# Fitting an antibody Fv to LYR motif-containing protein 2

The surface that the binder covers on this target, LYR motif-containing protein 2 from flowering plants (Mesangiospermae), is mostly helical and mixes hydrophobic side chains with charged and polar ones. Every structure and every effect on binding described here is computed, not measured.

Target sequence: MVNALDLQSFILRARVLKLYRQALKIAHRAPPQARGELKQSIRQEMEKNSECKDKQKIRYLISEGLERIKQLDEMLDMQGH

Starting Fv: VH: QVQLVQSGAEVKKPGSSVKVSCKASGGNIRYSLLSWVRQAPGQGLEWMGWIFLLLGKTNYAQKFQGRVIITADESSNTAYMELNSLKSEDTAVYYCAKDPGGSFGIFSYRDEIDPSIWGQGTMVTVSS VL: DIVLTQTPLSLPVSLGDQASISCRSSQSLVNSDGNNNLHWYLQKPGQSPKLLIYKASLRASGVPDRFSGSGSGTDFTLKISRVEAEDLGVYFCSQWVNPSSYTFGAGTKLELK

Here is the predicted structure of the unmutated complex.
Amino acid sequence: MVNALDLQSFILRARVLKLYRQALKIAHRAPPQARGELKQSIRQEMEKNSECKDKQKIRYLISEGLERIKQLDEMLDMQGH
Amino acid sequence: QVQLVQSGAEVKKPGSSVKVSCKASGGNIRYSLLSWVRQAPGQGLEWMGWIFLLLGKTNYAQKFQGRVIITADESSNTAYMELNSLKSEDTAVYYCAKDPGGSFGIFSYRDEIDPSIWGQGTMVTVSS
Amino acid sequence: DIVLTQTPLSLPVSLGDQASISCRSSQSLVNSDGNNNLHWYLQKPGQSPKLLIYKASLRASGVPDRFSGSGSGTDFTLKISRVEAEDLGVYFCSQWVNPSSYTFGAGTKLELK
Repeated sequence: MVNALDLQSFILRARVLKLYRQALKIAHRAPPQARGELKQSIRQEMEKNSECKDKQKIRYLISEGLERIKQLDEMLDMQGH
Repeated sequence: QVQLVQSGAEVKKPGSSVKVSCKASGGNIRYSLLSWVRQAPGQGLEWMGWIFLLLGKTNYAQKFQGRVIITADESSNTAYMELNSLKSEDTAVYYCAKDPGGSFGIFSYRDEIDPSIWGQGTMVTVSS
Repeated sequence: DIVLTQTPLSLPVSLGDQASISCRSSQSLVNSDGNNNLHWYLQKPGQSPKLLIYKASLRASGVPDRFSGSGSGTDFTLKISRVEAEDLGVYFCSQWVNPSSYTFGAGTKLELK
């Protein structure tokens, strides 16, 4: 039986993985010479944090990840100069 | 530990240009969003622009558009800010700063000892 | 552009006092996840600014728990529960939401009476 605390941990980790998937999708829009490096950096962070069970660290990742995804998306939409 | 060390103070005449350097250590500027912020004597902080070398992108505050050029050299791990057509009101301390709200490191999660890193500042004095 | 209005501009205190500084934004700083993109810095004389509070309420590494941030949307507050000598200086609120233009409040000088 999953208690409410265990369910929160599943939900939090699922959100982190969704953020990494979103980040990889956005990174595909990067210039060809940077695309591979950017995707590799994102995958390395996902792997490094894949075993995290600390709820406070998971909440930190969600908060910072959303801001960084928005920043990346907006930078890629800007004129290149 | 990431550190940003800036070039020394400069005294300039009106109409000239200044180029301030910001050398990073303990991190690679290719993967960092670096901002330039200035502070006139007794005044508040004023954002000038940023560079993100990995993406080849720059963004300048509207006030400085056309006068500021922000560049970086990955091989020397150094960013530069050049301000042209200097006026007396450009007298200020100029700071470079890495991602002040936390690490941007392109989705690199890391334990931040200091999530906001600023250079020591460079005084630029414009006087005739 | 987003305008940040700080009050007061000068805050004289005695050591041990509680201090409260307000920052009001011309636009909501809350994002779709409920996070507030408002940050607080302390600049001591002769030093570069140092981050105290990010995202309205989260203390940066090494910041004492006597500092607390609160607020949401357009109205934000920084509180110091017991002012110490090392807390004196100028406090800035800031929004660093990329790629919109970054802005800072005008600053609040915390000084001894």

The prefixes H: and L: mark the binder's heavy and light chains, and unprefixed residues belong to the target. Numbering runs sequentially along each chain. Each step is made from, and compared with, the best design so far, called the template. Changes are carried forward only when a variant becomes the new template.

## Step 1. H:p.Gly56Ile + H:p.Phe107Tyr

A branched side chain enters CDR-H2, and a CDR-H3 ring gains a hydroxyl. The starting Fv has no reliable placement on the target, so neither old residue has assignable contacts. The pair is disfavored by the calculation. The variant's placement is also uncertain, leaving no contacts to explain the result.

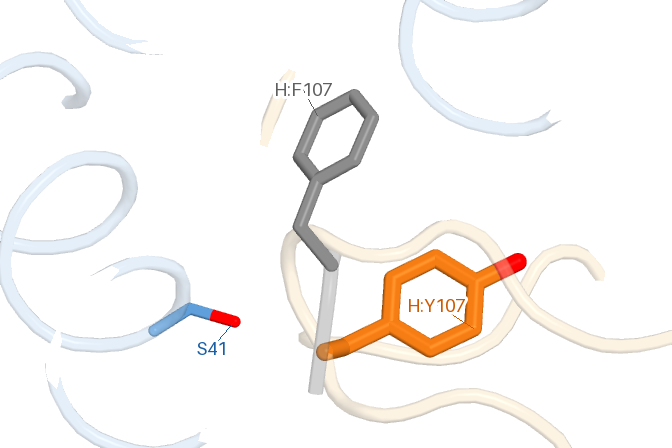
H:p.Phe107Tyr near Ser41, with the old binder overlaid on the new pose, the old side chain gray, the new one orange and target residues blue. Each close-up shows one of several predicted models, with close polar atoms joined by dashes; the text goes by what most predictions agree on, which may be fewer bonds.

## Step 2. H:p.Gly102Phe

An aromatic ring is added at a CDR-H3 glycine whose partners cannot be assigned. The modelled interface improves, and this variant becomes the template. The Fv now has a discernible pose, in which H:Phe102 grazes Arg68 and Gln71. Such light contact hardly explains the gain, so replacing a flexible glycine may also help settle the loop.

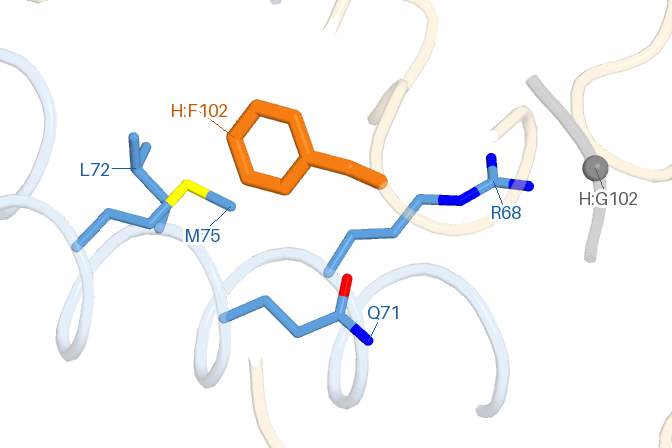
H:p.Gly102Phe with Arg68, Gln71, Leu72 and Met75, the old binder overlaid on the new pose.

## Step 3. H:p.Leu33His + H:p.Phe102Leu + H:p.Ile106Ala

In the template, H:Leu33 of CDR-H1 rests against Met75. In CDR-H3, H:Phe102 grazes Arg68 and Gln71, and H:Ile106 lies against Ile42. Changing all three is predicted to destabilize the complex severely. The variant has no dependable pose. Each change makes a hydrophobic side chain smaller or more polar, which is a plausible cause, but their shares cannot be separated.

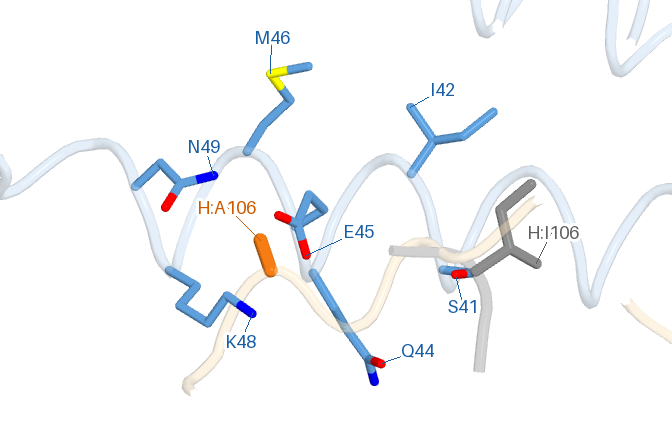
H:p.Ile106Ala near Ser41, Ile42 and Glu45, the variant overlaid on the earlier pose.

## Step 4. H:p.Leu33Ser

Here the leucine against Met75 is changed alone, to a small polar residue. This is expected to hurt. The pose again becomes uncertain. Methionine's greasy side chain probably needs a nonpolar neighbor, which would fit the results with both serine and histidine.

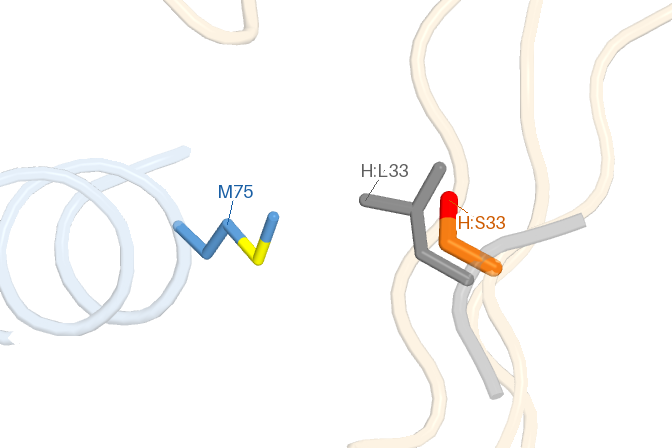
H:p.Leu33Ser beside Met75.

## Step 5. H:p.Glu112Trp

H:Glu112 in CDR-H3 has no lasting contact with the target. With tryptophan in its place, the modelled interface deteriorates sharply. No reliable pose remains, and the contacts do not explain why. The bulky ring or the lost charge may disturb the loop's shape.

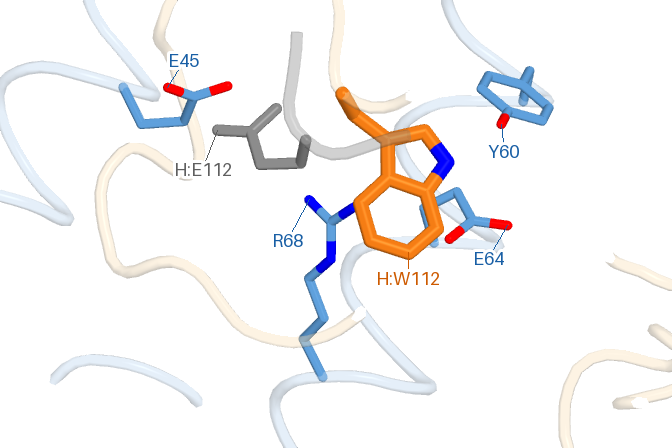
H:p.Glu112Trp with Glu45, Tyr60, Glu64 and Arg68, the variant overlaid on the earlier pose.

## Step 6. H:p.Phe104Leu + L:p.Asp33Asn + L:p.Asn98Arg

H:Phe104 in CDR-H3 brushes Glu45, L:Asp33 in CDR-L1 sits against Leu66, and L:Asn98 in CDR-L3 just reaches Glu74. The combination is favored by the calculation and becomes the template.

L:Asn33 now rests on Ser63 and hydrogen-bonds to its backbone and to Glu64. H:Leu104 lightly meets Leu38 and Glu45, while L:Arg98 has no steady partner. Elsewhere, H:Phe107 gains contact with Ile42, and L:Pro99 leaves Glu74. Both light-chain changes make the binder less negative near the acidic Glu64, Glu67 and Glu74, which may help, although no change is tested alone.

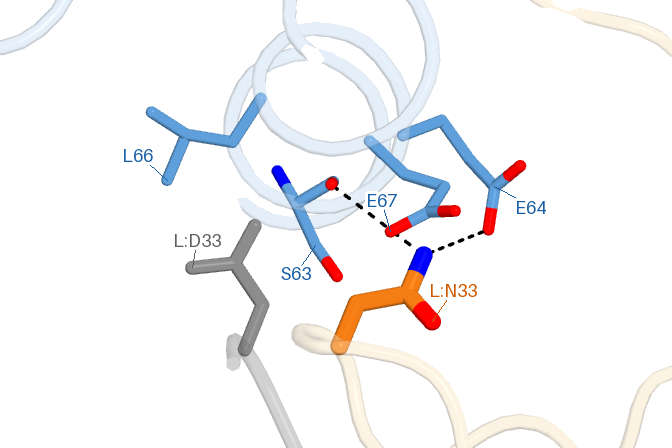
L:p.Asp33Asn with Ser63, Glu64, Leu66 and Glu67.

## Step 7. H:p.Gly105Pro + L:p.Asn37Ser

H:Gly105 in CDR-H3 hydrogen-bonds through its backbone to Arg68, whereas L:Asn37 in CDR-L1 makes no persistent contact. The pair is predicted to stabilize the complex and is carried into the template.

H:Pro105 keeps the backbone bond and lays its ring against Glu45, while L:Ser37 remains without a partner. H:Phe102 settles more firmly onto Arg68 and Gln71, and H:Lys57 reaches Leu76, though H:Ile106 loses Ile69. Proline may hold the loop in a suitable shape, but this step cannot divide the credit.

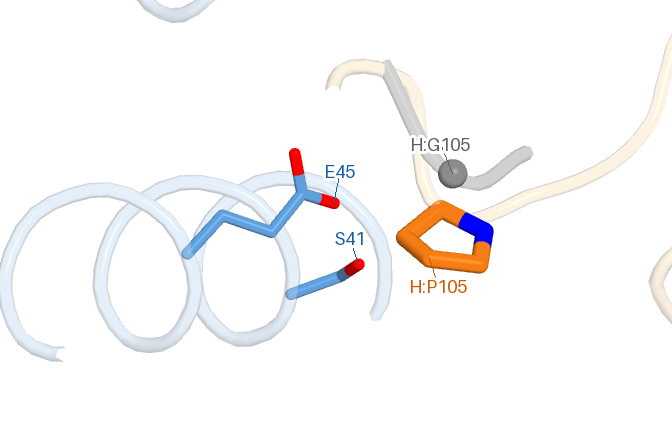
H:p.Gly105Pro beside Ser41 and Glu45.

## Step 8. H:p.Pro105Ser + H:p.Tyr109Pro + L:p.Asn35Tyr

H:Pro105 touches Glu45 and bonds to Arg68. H:Tyr109, also in CDR-H3, lies against the target's Lys57 and Tyr60, and L:Asn35 in CDR-L1 skims Ser63 and Glu67. The calculation strongly disfavors this variant.

H:Ser105 hydrogen-bonds to Glu45 but loses the Arg68 bond, H:Pro109 meets Leu61, and L:Tyr35 meets Tyr60. Meanwhile H:Phe102 loses Arg68 and Leu72. Moving a proline along CDR-H3 may reshape the loop at a cost the new contacts cannot repay.

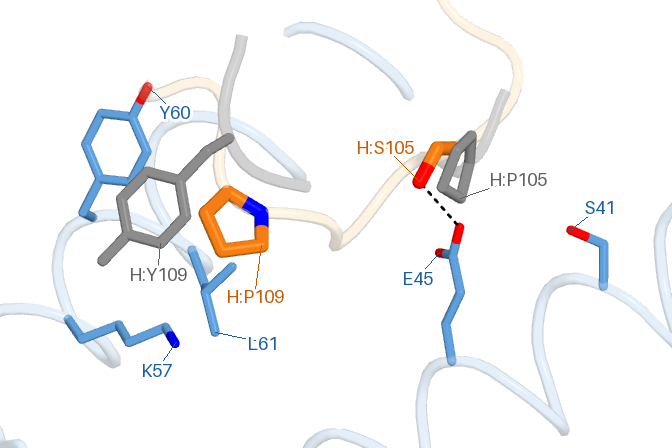
H:p.Tyr109Pro + H:p.Pro105Ser with Glu45, Lys57, Tyr60 and Leu61.

## Step 9. H:p.Pro105Ser

Serine alone replaces the proline that contacts Glu45 and Arg68. The change is predicted to be harmful. H:Ser105 keeps the backbone bond to Arg68 and adds a hydrogen bond to Glu45, yet H:Phe102 loses Arg68 and H:Phe107 loses Ala23 and Gly65. Proline's value probably lies in positioning these neighboring rings, which an extra hydrogen bond does not replace.

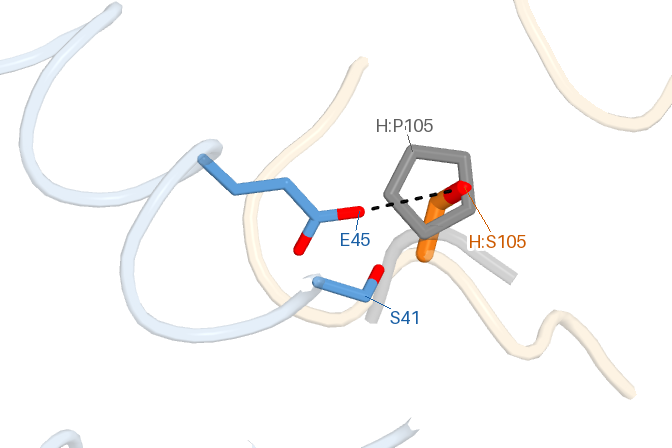
H:p.Pro105Ser beside Ser41 and Glu45.

## Step 10. H:p.Pro105Ser + H:p.Tyr109Pro

The CDR-H3 changes of step 8 return without the light-chain change, removing the proline at Glu45 and the tyrosine at Lys57 and Tyr60. Together they are expected to hurt badly.

H:Ser105 bonds to Glu45 and Arg68, and H:Pro109 contacts Lys57 and Leu61. H:Phe102 loses Arg68 and Leu72, and H:Phe107 loses Ala23. The penalty exceeds that of serine alone, suggesting that the loosened loop copes poorly with a new backbone constraint.

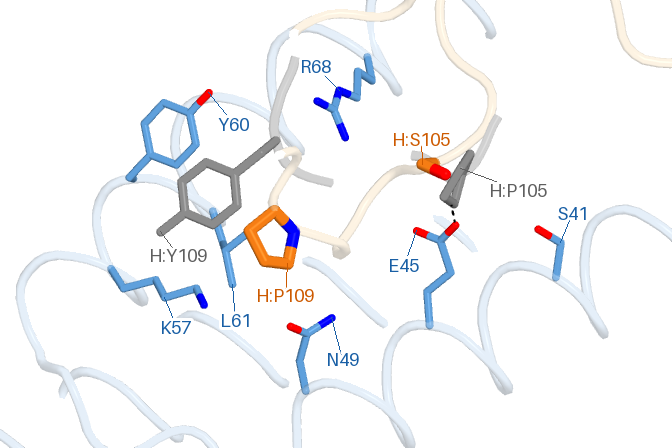
H:p.Tyr109Pro + H:p.Pro105Ser with Glu45, Lys57, Tyr60, Leu61 and Arg68.

## Step 11. H:p.Pro105Ser + H:p.Ile113Asp

Serine again replaces the proline touching Glu45 and Arg68, and an acid replaces H:Ile113, a CDR-H3 residue with no regular partner. The modelled interface deteriorates. H:Ser105 retains only the Arg68 bond, H:Asp113 makes no steady contact, and H:Phe102 loses Arg68 and Leu72. The resemblance to step 9 suggests that losing proline is explanation enough.

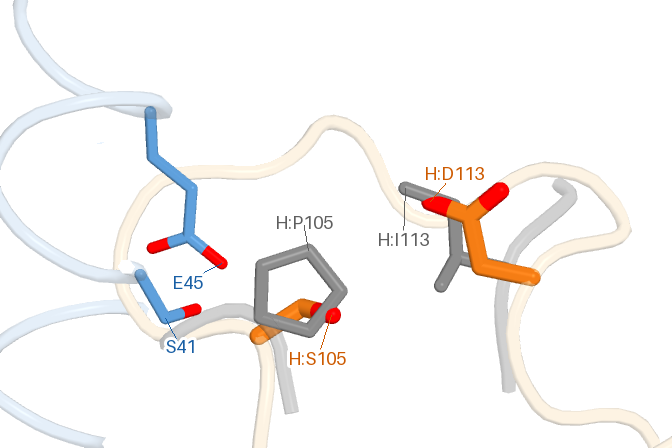
H:p.Pro105Ser + H:p.Ile113Asp, with Ser41 and Glu45 shown.

## Step 12. L:p.Asn31Leu

L:Asn31 in CDR-L1 hydrogen-bonds to Glu67. Leucine here is predicted to be harmless, but offers no gain, so the template stays. L:Leu31 leans against Glu67, while L:Asn33 and L:Asn35 gain hydrogen bonds to Ser63 and Glu64, respectively. These may compensate for the lost bond.

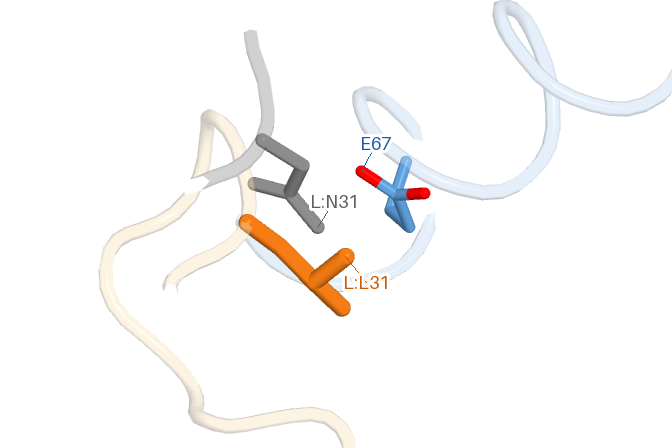
L:p.Asn31Leu beside Glu67.

## Step 13. H:p.Tyr109Pro

The tyrosine against the target's Lys57 and Tyr60 is now replaced on its own. The calculation finds little difference, and the template is unchanged. H:Pro109 only brushes those residues, and H:Arg110 loses both its backbone bond to Tyr60 and an unfavorable approach to the like-charged Arg68. These effects may cancel. Unlike in step 10, H:Pro105 is present, which appears to make this change tolerable.

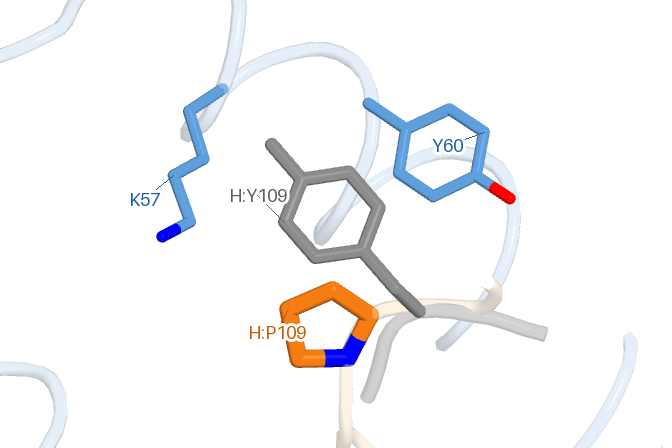
H:p.Tyr109Pro with the target's Lys57 and Tyr60.

## Step 14. L:p.Asn36Asp

A negative charge is placed on a CDR-L1 residue that has no consistent target contact. Predicted binding is essentially unchanged, and the template stands. L:Asp36 also lacks a partner, so it is probably too far from the target's glutamates to matter. Elsewhere, H:Tyr109 gains Leu61 and H:Phe107 loses Tyr20.

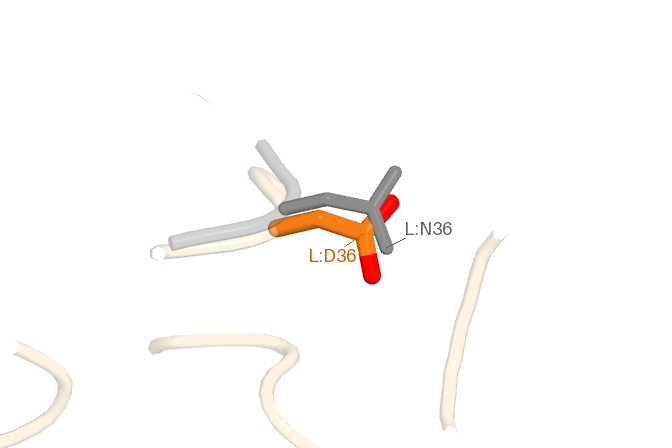
The site of L:p.Asn36Asp, with no target residue close enough to draw.

## Step 15. H:p.Pro105Ala + H:p.Ser108Asp

Both CDR-H3 residues hydrogen-bond to Arg68, H:Pro105 through its backbone and H:Ser108 through backbone and side chain. The proline also touches Glu45. Replacing them is predicted to be very harmful.

H:Ala105 keeps its bond but loses Glu45. H:Asp108 forms no salt bridge and merely grazes Tyr60, Leu61 and Arg68, while H:Phe102 loses Arg68 and Leu72. The fit around this arginine seems to matter more than offering an opposite charge, though neither change is isolated.

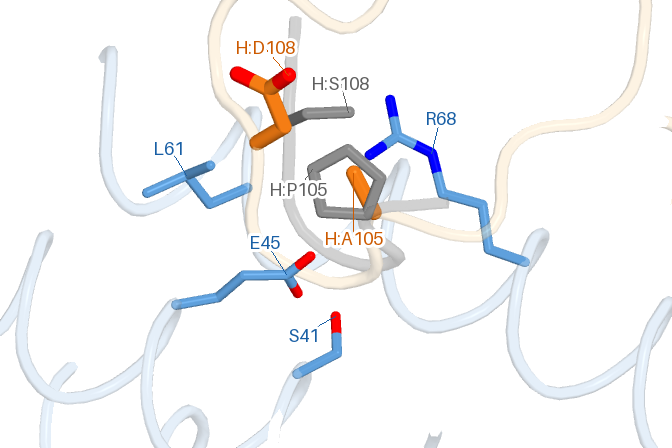
H:p.Ser108Asp + H:p.Pro105Ala with Ser41, Glu45, Leu61 and Arg68.

## Step 16. H:p.Ile113Asp

This CDR-H3 isoleucine, which has no steady partner, is changed alone. The result is expected neither to help nor to hurt, so the template is retained. H:Asp113 likewise stays clear of the target, supporting the inference that the serine causes the penalty in step 11.

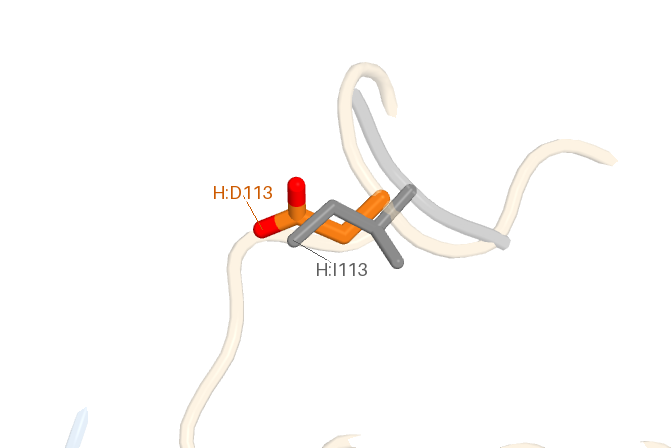
The site of H:p.Ile113Asp, with no target residue close enough to draw.

## Step 17. H:p.Tyr31His + H:p.Tyr109Pro

H:Tyr31 in CDR-H1 hydrogen-bonds to Glu37, and H:Tyr109 contacts the target's Lys57 and Tyr60. The modelled interface holds about level, leaving the template in place. H:His31 preserves the Glu37 bond, and H:Pro109 rests on Tyr60 and Leu61. Either polar ring can apparently serve as the glutamate's partner.

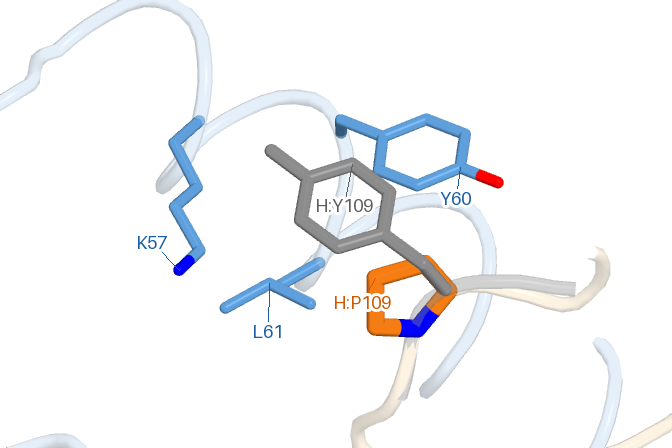
H:p.Tyr109Pro with the target's Lys57, Tyr60 and Leu61.

## Step 18. H:p.Tyr31His + H:p.Pro105Ser + L:p.Val97Lys

H:Tyr31 bonds to Glu37, H:Pro105 engages Glu45 and Arg68, and L:Val97 in CDR-L3 has no lasting contact. This set is predicted to destabilize the complex.

H:His31 keeps its bond, and L:Lys97 just reaches Glu67. H:Ser105 touches and bonds to Glu45 but lets go of Arg68, while H:Phe102 loses Arg68 and Leu72. Given step 9, the missing proline is the likeliest cause.

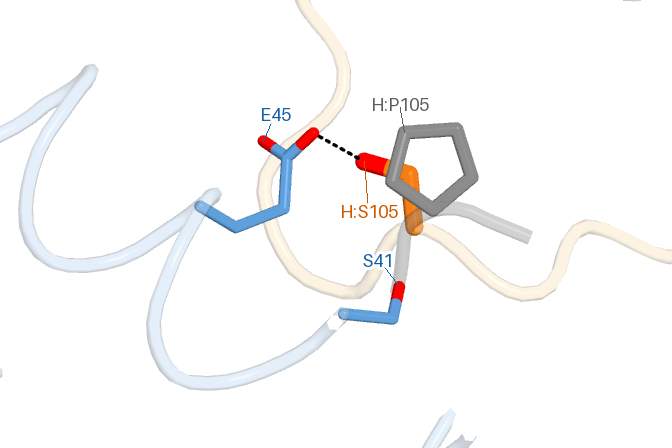
H:p.Pro105Ser beside Ser41 and Glu45.

## The resulting design

The best design overall comes from step 7 and carries H:p.Gly102Phe + H:p.Phe104Leu + H:p.Gly105Pro + L:p.Asp33Asn + L:p.Asn37Ser + L:p.Asn98Arg. The calculation favors it greatly over the start, although its predicted interface is only moderately confident.

Final Fv: VH: QVQLVQSGAEVKKPGSSVKVSCKASGGNIRYSLLSWVRQAPGQGLEWMGWIFLLLGKTNYAQKFQGRVIITADESSNTAYMELNSLKSEDTAVYYCAKDPGFSLPIFSYRDEIDPSIWGQGTMVTVSS VL: DIVLTQTPLSLPVSLGDQASISCRSSQSLVNSNGNNSLHWYLQKPGQSPKLLIYKASLRASGVPDRFSGSGSGTDFTLKISRVEAEDLGVYFCSQWVRPSSYTFGAGTKLELK

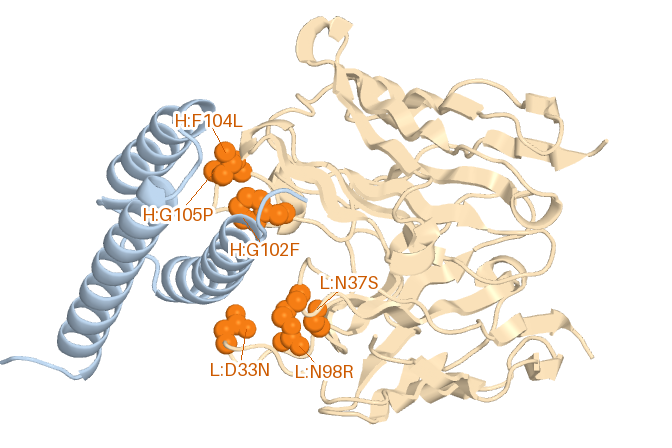
The whole final complex, with the target pale blue, the binder pale orange and side chains that differ from the start as orange spheres.

## What this target wants from a binder

The predictions favor a well-shaped, hydrophobic CDR-H3 at the center of the interface. H:Phe102 covers Arg68, Gln71, Leu72 and Met75, while H:Leu104 meets Leu38 and H:Ile106 meets Ile42. H:Phe107 reaches Leu19, Tyr20, Ala23, Glu45, Gly65 and Ile69. Arg68 takes hydrogen bonds from the loop backbone and H:Ser108. Proline is preferred at H:105, since every variant lacking it after step 7 is disfavored and loses the contact between H:Phe102 and Arg68.

Around Met75, Leu76 and Met78, the model places nonpolar partners, including H:Trp50, H:Phe52 and H:Leu55, and it prefers leucine to serine at H:33. The target's glutamates pair with basic or hydrogen-bonding side chains. In the final model, H:Arg30 and H:Tyr31 engage Glu37, L:Lys55 forms salt bridges to Glu64 and Glu67, and L:Arg98 forms one to Glu74. The individual worth of these salt bridges is untested.

Positions H:31, H:109, H:113, L:31 and L:36 tolerate the changes tried as long as H:Pro105 remains. The predictions argue against tryptophan at H:112, against stripping hydrophobic bulk from the central contacts, and against trading the loop's fit around Arg68 for an added hydrogen bond or charge.